Designing a nanobody against a Paenibacillus carrier domain

The target is a carrier domain-containing protein from Paenibacillus, and the sequence used here may be just one domain of it. The binding site spans helices and loops, mixing hydrophobic side chains with several acidic ones. The binder is a 114-residue nanobody. Every structure and binding effect below is a computed prediction, however plausible, and none is a measurement.

Target sequence: MNRDAIEHEIAGIIQNMLKLPFVDADTDLIGETGVLDSLTVMRLLAEIERRYDFTLDEDDLTLDSISSIKRLAEWVIHSKQAGQ

Starting nanobody: QVQLVESGGGLVQAGGSLRLSCAASGSLSDDDDIGWYRQAPGKQRELVAAIFGDGLILYADSVKGRFTLSRDNAKNTVYLQMNSLKPEDTAVYYCNVLKSSKYWGQGTQVTVSS

Predicted complex (target, then binder):
């Protein structure tokens, strides 16, 4: 899987969901400076499961995994490799 | 209008446990998601545990397996059970709504001695 392609795709999903003019791989998604609210986090995770065709394992997901687009892309790649 | 008040901090030896409470002074909306943050001296405040959406609970890597977040809706209170505490967990702990709040309580100090 190509990490840069995944980061770009996730950025597009988030820009569309939030109507943001710019989102990059290092944009904070959650936390004090994060751009996502709780409903958007759940919608984002559901869209990622659908787009990358895997089932979310909540036991493997952490706040660090969804803290930025870069981290989320890394988590997607890891999850696909581990959960085949 | 809803105020969140942290309590339950204290001094504990490494390996010990504490339970923090986050009590709401008014009604919490069903849409109000709660997170626990901590701030060590000289560091930025970080989110360590949160409940999202319809019950998804996530933890930071540094606390996963040791901290447990729970909610008691009858008491309008969220708890953070902290087990196997380490000196690195020393910080002021805050609870807040996850949605872009700029209003913070006084927090509760947790100090873990070696």
């Amino acid at each position: 899987m190509n990490r840069d392609a995944i980061e770009h795709e996730i950025a597009g999903i988030i820009q569309n969901m939030l109507k943001l003019p710019f989102v990059d791989a290092d944009t904070d998604l959650i936390g004090e400076t994060g751009v996502l609210d709780s409903l958007t986090v759940m919608r984002l995770l559901a869209e990622i499961e659908r787009r990358y065709d895997f089932t979310l394992d909540e036991d493997d997901l952490t706040l660090d995994s969804i803290s930025s687009i870069k981290r989320l892309a890394e988590w997607v790649i890891h999850s696909k490799q581990a959960g085949q | 209008q809803v105020q969140l008040v942290e309590s339950g901090g204290g001094l504990v030896q490494a390996g010990g446990s504490l339970r923090l409470s986050c009590a709401a002074s008014g009604s919490l909306s069903d849409d109000d998601d709660i997170g626990w943050y901590r701030q060590a001296p000289g560091k930025q405040r970080e989110l360590v545990a949160a409940i999202f959406g319809d019950g998804l609970i996530l933890y930071a890597d540094s606390v996963k397996g040791r901290f447990t977040l729970s909610r008691d809706n009858a008491k309008n209170t969220v708890y953070l059970q902290m087990n196997s505490l380490k000196p690195e967990d020393t910080a002021v702990y805050y609870c807040n709504v996850l949605k872009s709040s700029k209003y913070w309580g006084q927090g509760t100090q947790v100090t873990v001695s070696s």

Numbering runs sequentially along each chain, with no antibody scheme. At the start, the binder's CDR2 loop lays Phe52, Leu56 and Leu58 across a patch that includes the target's Val41, Met42, Leu61, Leu63 and Ile66. Binder framework residues meet the target around Gly31, Glu32 and Thr62. Each trial changes the binder and is compared with the baseline, the best design so far.

1. Q: Does L58E weaken or strengthen binding to the target? A: It is predicted to weaken it greatly. The binder's Leu58, in CDR2, rests against the target's Leu61, Thr62, Leu63 and Ile66. With glutamate there, no reliable bound arrangement emerges. Burying a charge among these mostly nonpolar side chains is probably too costly, so the leucine stays.

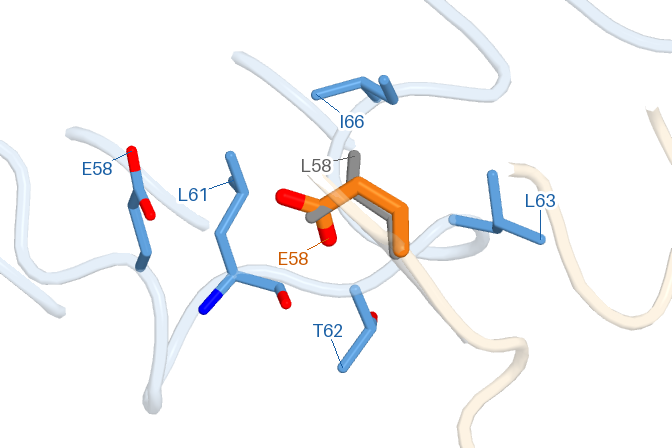
L58E overlaid on the baseline pose, with the old side chain gray, the new one orange, and target Glu58, Leu61, Thr62, Leu63 and Ile66 blue. Dashes in these pictures mark polar contacts in a single prediction; a bond that most other predictions lack is treated as absent in the text.

2. Q: Does L58N reduce the binder's affinity for the target? A: Yes, predicted affinity drops sharply. Asparagine is close to leucine in size and carries no charge, yet the complex again has no dependable placement. This suggests that the patch around the target's Leu63 needs a hydrophobic partner, and that even a neutral polar group suits it poorly.

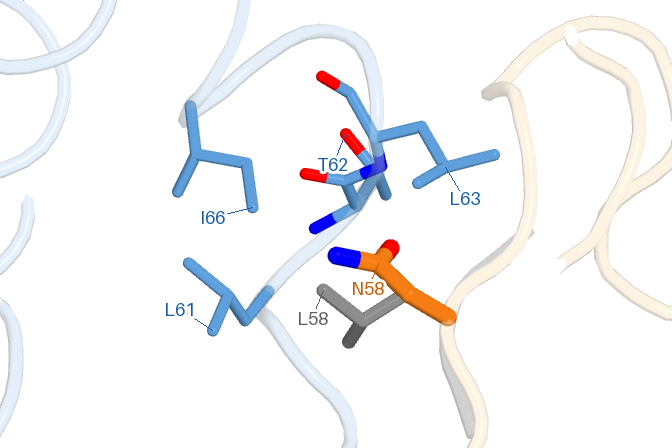
L58N overlaid on the baseline pose, beside target Leu61, Thr62, Leu63 and Ile66.

3. Q: What consequence does L56R have for binding? A: Modelled binding becomes weaker. The binder's Leu56, also in CDR2, lies against the target's Met42 and Glu58. Arginine keeps both contacts and adds a salt bridge to Glu58, but the bridge from binder Arg45 to target Glu32 disappears. One ion pair is traded for another, and arginine may be a poorer neighbor for the nonpolar methionine.

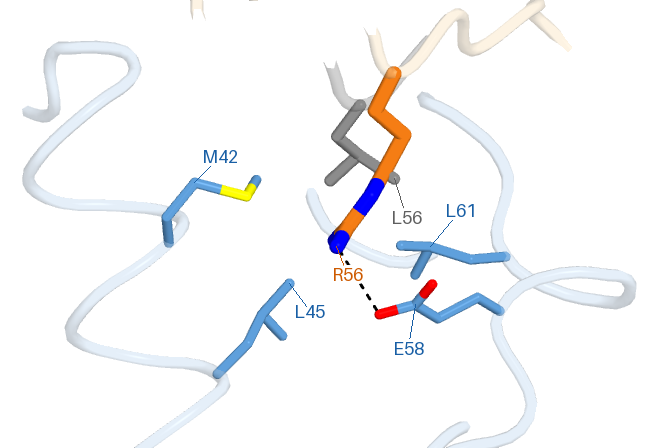
L56R with target Met42, Leu45, Glu58 and Leu61.

4. Q: Is binding impaired by D33N together with L58E? A: Yes, severely, according to the prediction. In the baseline, the binder's CDR1 residue Asp33 hydrogen-bonds to the target's Ser38, while Leu58 covers the hydrophobic patch. The variant has no trustworthy bound structure. L58E does this on its own, so all we learn about D33N is that it offers no rescue.

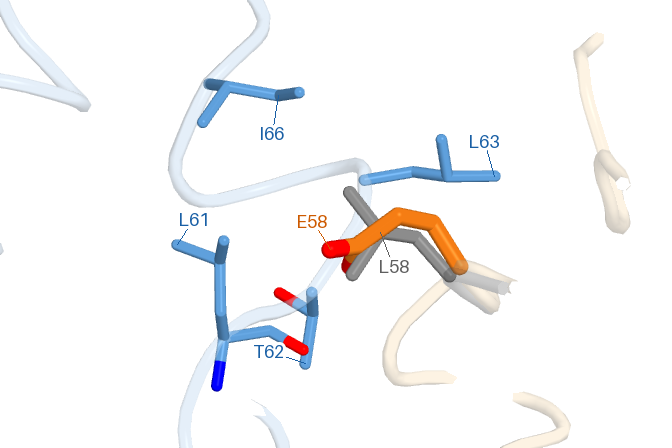
L58E overlaid on the baseline pose, near target Leu61, Thr62, Leu63 and Ile66.

5. Q: Does D54P weaken or strengthen binding? A: Neither; predicted binding is about steady. The binder's Asp54, in CDR2, only grazes the target's Met42, and proline makes no lasting contact. The position seems peripheral enough to tolerate losing a charge and stiffening the backbone. With nothing gained, the baseline stands.

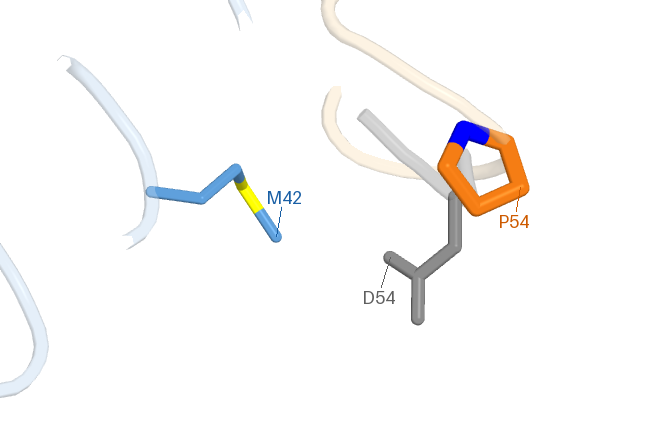
D54P beside target Met42.

6. Q: Do A50G and F52I reduce the binder's affinity? A: Yes, computed affinity decreases. In CDR2, alanine and glycine at position 50 both just brush the target's Leu63. The binder's Phe52 spans target Ser38, Val41 and Leu63, whereas isoleucine reaches only the first two. A smaller side chain may cover this surface less well, but glycine could also loosen the loop, and the two effects cannot be separated.

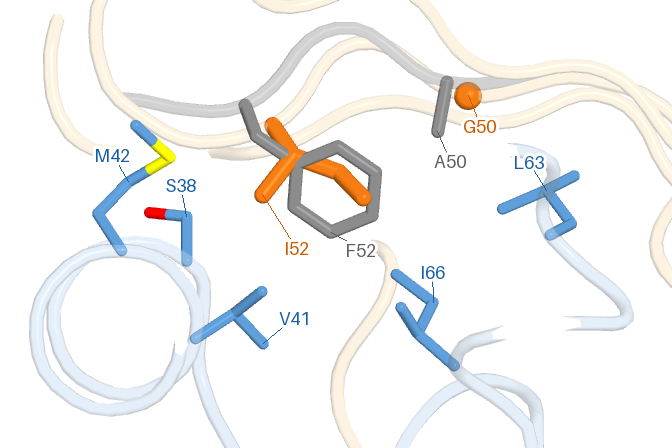
F52I and A50G with target Ser38, Val41, Met42, Leu63 and Ile66.

7. Q: What consequence do G53S and L56H have for binding? A: Binding is predicted to become weaker. In CDR2, the binder's Gly53 hardly meets target Ser38, and serine now hydrogen-bonds to it. His56 stays against target Met42 but swaps leucine's packing on Glu58 for a hydrogen bond, while binder Phe52 picks up target Ile30. These gains do not explain the decline. New hydrogen bonds may simply fail to repay the water they displace, and neither change can be singled out.

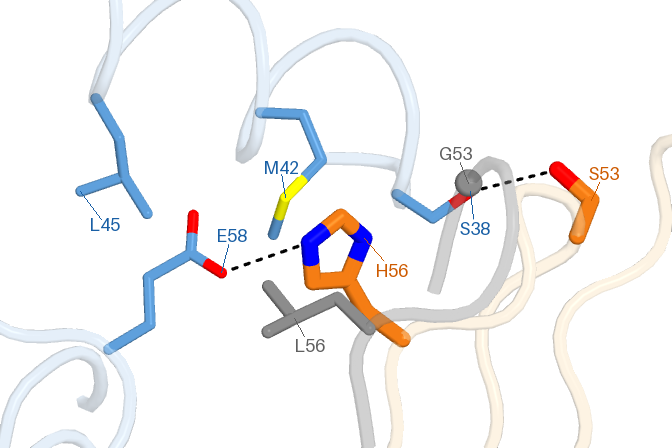
L56H and G53S with target Ser38, Met42, Leu45 and Glu58.

8. Q: Is binding impaired by L56Y? A: Yes, it is predicted to suffer. Tyrosine keeps leucine's contacts with the target's Met42 and Glu58 and extends to Leu61. Meanwhile, the binder's Leu58 loses touch with target Ile66. The rigid ring may sit less comfortably here than leucine, nudging its neighbor as it reaches further.

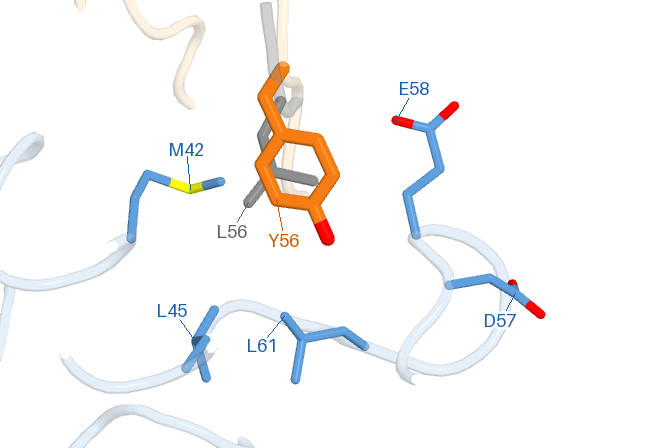
L56Y with target Met42, Leu45, Asp57, Glu58 and Leu61.

9. Q: Do G53I and L56G weaken or strengthen binding? A: They weaken predicted binding greatly, leaving no credible docked structure. Glycine at 56 removes the side chain that covers the target's Met42 and Glu58. Isoleucine at 53 adds bulk where the binder only skims target Ser38, and may strain the loop. Either or both could be responsible.

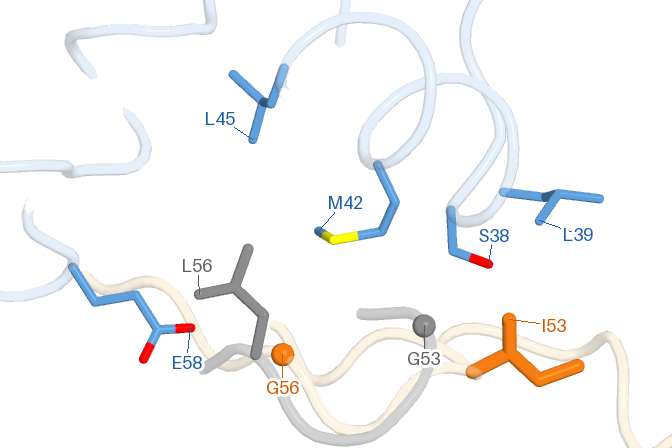
L56G and G53I overlaid on the baseline pose, with target Ser38, Leu39, Met42, Leu45 and Glu58.

10. Q: Does K99A reduce the binder's affinity? A: No, predicted affinity holds about steady. The binder's Lys99, in CDR3, makes only glancing contact with the target's Asp37, and alanine settles against that residue. Despite the acid nearby, lysine's positive charge appears to contribute little. The starting design remains the baseline.

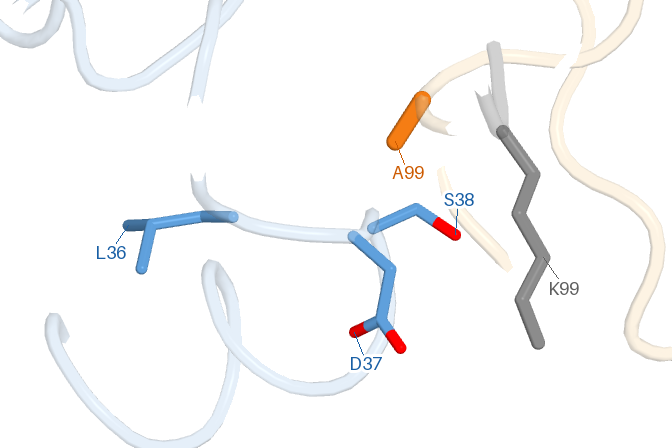
K99A with target Leu36, Asp37 and Ser38.

11. Q: What consequence do A50F and D54I have for binding? A: Modelled binding becomes much stronger. Neither CDR2 residue does much directly: Phe50 brushes the target's Leu63 as alanine does, and Ile54 lacks even aspartate's faint contact with Met42. Elsewhere, binder Leu98 gains target Ile30 and Asp37, while binder Leu47 and Lys64 stop packing against target Leu63 and Thr62, respectively. The pair may reseat the binder, although the contacts do not clearly explain so large a gain or show which change matters. Both enter the new baseline.

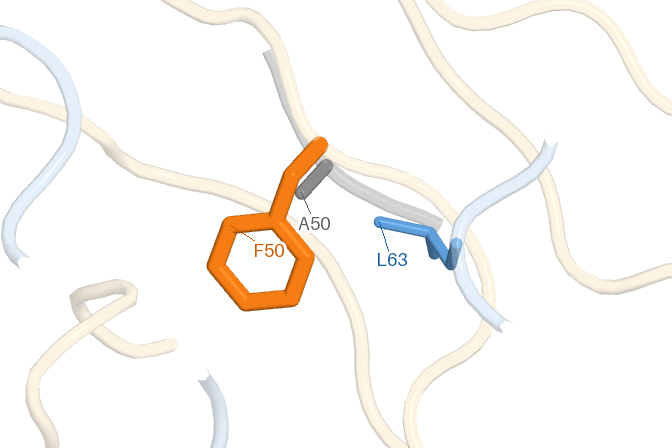
A50F beside target Leu63.

12. Q: Is binding impaired by K99I? A: Not at all; it is predicted to be enhanced. In the updated baseline, the binder's Lys99 lies against the target's Val35 and Asp37. Isoleucine instead fits against Ile30, Asp37 and Ser38, and its backbone hydrogen-bonds to that of target Gly31. Binder Tyr37, Leu47 and Ser100 gain contacts with target Gly31, Leu63 and Gly34, respectively. In exchange, binder Asp33, Phe52 and Leu58 give up packing on target Ser38, Leu63 and Ile66. A branched hydrophobic side chain probably anchors CDR3 at Ile30, which alanine does not reach in the earlier baseline. K99I is carried forward.

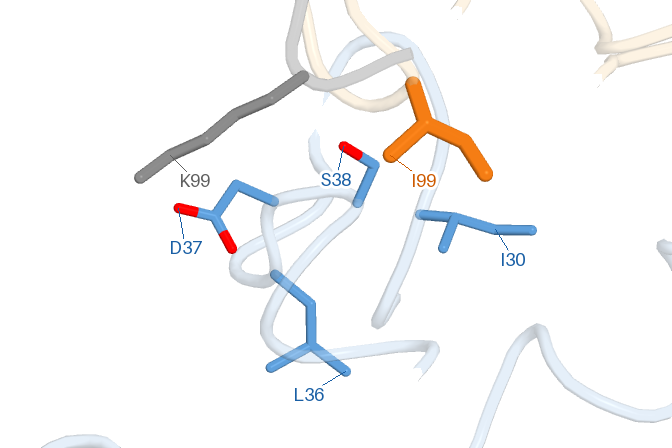
K99I, with the previous binder overlaid on the new pose, near target Ile30, Leu36, Asp37 and Ser38.

13. Q: Does F52Y weaken or strengthen binding? A: It weakens it substantially in the prediction. The binder's Phe52 now sits against the target's Ser38, Val41 and Met42. Tyrosine loses Val41, and binder Leu58 comes away from target Thr62. The only chemical difference is a hydroxyl, which suggests that this snug, largely nonpolar spot cannot accommodate the extra polar group.

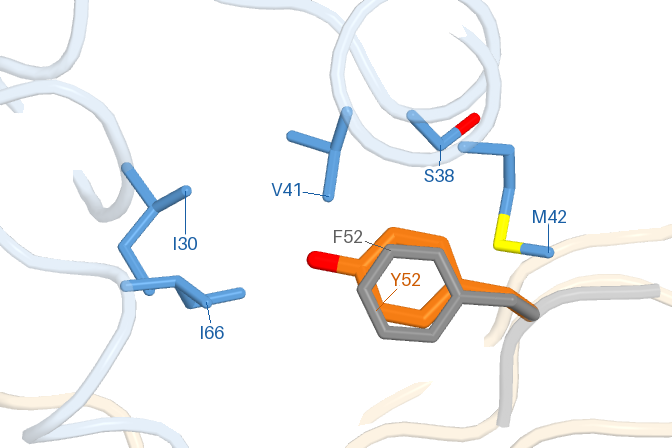
F52Y with target Ile30, Ser38, Val41, Met42 and Ile66.

14. Q: Do D33N and F52P reduce the binder's affinity? A: Yes, expected affinity falls steeply. Asn33 preserves the hydrogen bond to the target's Ser38 and adds packing there. Pro52 holds target Val41 and Met42 but loses Ser38, and binder Phe50 takes up contact with target Ser38 and Leu63. The framework also slips: binder Tyr37 loses target Gly31, and binder Leu47 loses target Ile30 and Gly31. Given F52Y, replacing the phenylalanine is the likelier cause, though neither change is tested alone.

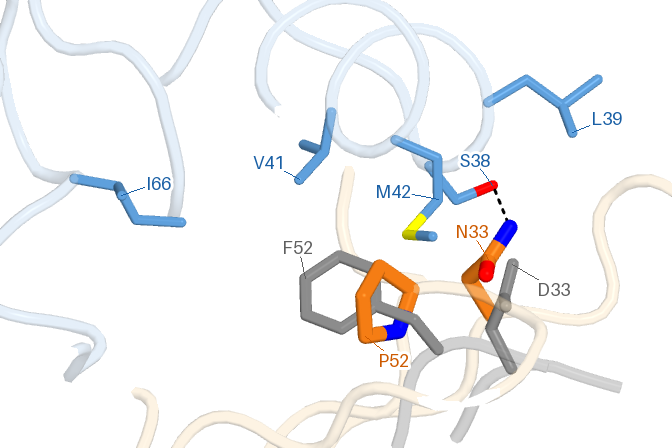
F52P and D33N with target Ser38, Leu39, Val41, Met42 and Ile66.

15. Q: What consequence does L56M have for binding? A: Hardly any; computed binding is about unchanged. Methionine keeps leucine's contacts with the target's Met42 and Glu58, and binder Ile54 now touches Met42 too. Compared with the other replacements here, this suggests a preference for a medium-sized, nonaromatic, hydrophobic side chain. The baseline keeps leucine.

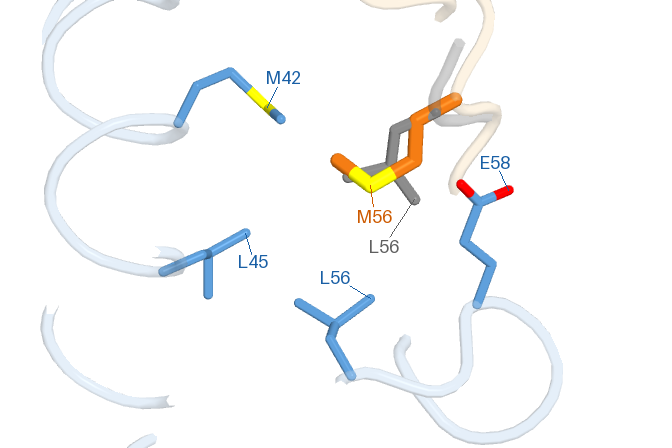
L56M with target Met42, Leu45, Leu56 and Glu58.

16. Q: Is binding impaired by G55R? A: No, it is predicted to be preserved. The binder's Gly55, in CDR2, scarcely reaches the target's Glu58. Arginine leans on target Met42 without forming a salt bridge, and binder Asp33 regains packing on target Ser38. This edge position seems to have room for a long side chain but gains little from it, so the change is not kept.

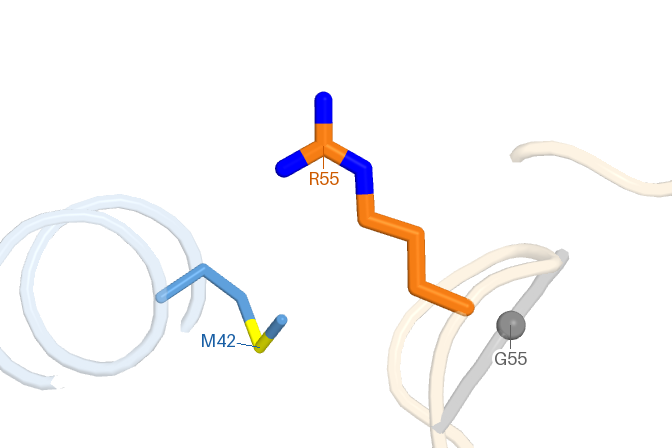
G55R beside target Met42.

The best design comes from trial 12 and carries A50F, D54I and K99I. It is predicted to bind far better than the starting nanobody, and its interface is modelled with confidence.

Final nanobody: QVQLVESGGGLVQAGGSLRLSCAASGSLSDDDDIGWYRQAPGKQRELVAFIFGIGLILYADSVKGRFTLSRDNAKNTVYLQMNSLKPEDTAVYYCNVLISSKYWGQGTQVTVSS

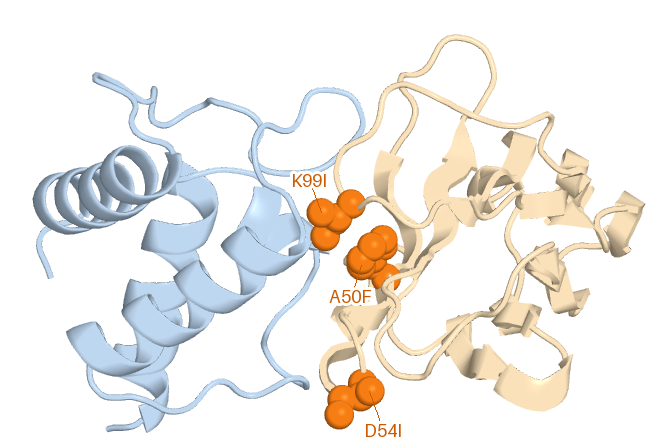
The final complex, with the target pale blue, the binder pale orange, and side chains that differ from the start as orange spheres.

So what does this target want? The predictions favor hydrophobic coverage by CDR2: phenylalanine at binder position 52 against target Ser38, Val41 and Met42, leucine or methionine at 56 against target Met42 and Glu58, and leucine at 58 against target Leu61, Thr62 and Leu63. They also favor isoleucine at 99 in CDR3, reaching target Ile30, and Phe50 with Ile54 as a pair, whose benefit appears indirect.

Polar contacts surround this core in the final model, though their individual worth is untested. Binder Asp33 hydrogen-bonds to target Ser38, Arg45 pairs with target Glu32, Asp61 engages target Thr62 and Arg71, and the Tyr59 backbone bonds to that of target Leu63.

The predictions argue against glutamate or asparagine at binder position 58, against giving up the phenylalanine at 52, even for tyrosine, and against arginine or tyrosine at 56. Above all, they discourage trading a well-fitted hydrophobic side chain for a new salt bridge or hydrogen bond, even with an acidic target residue close by.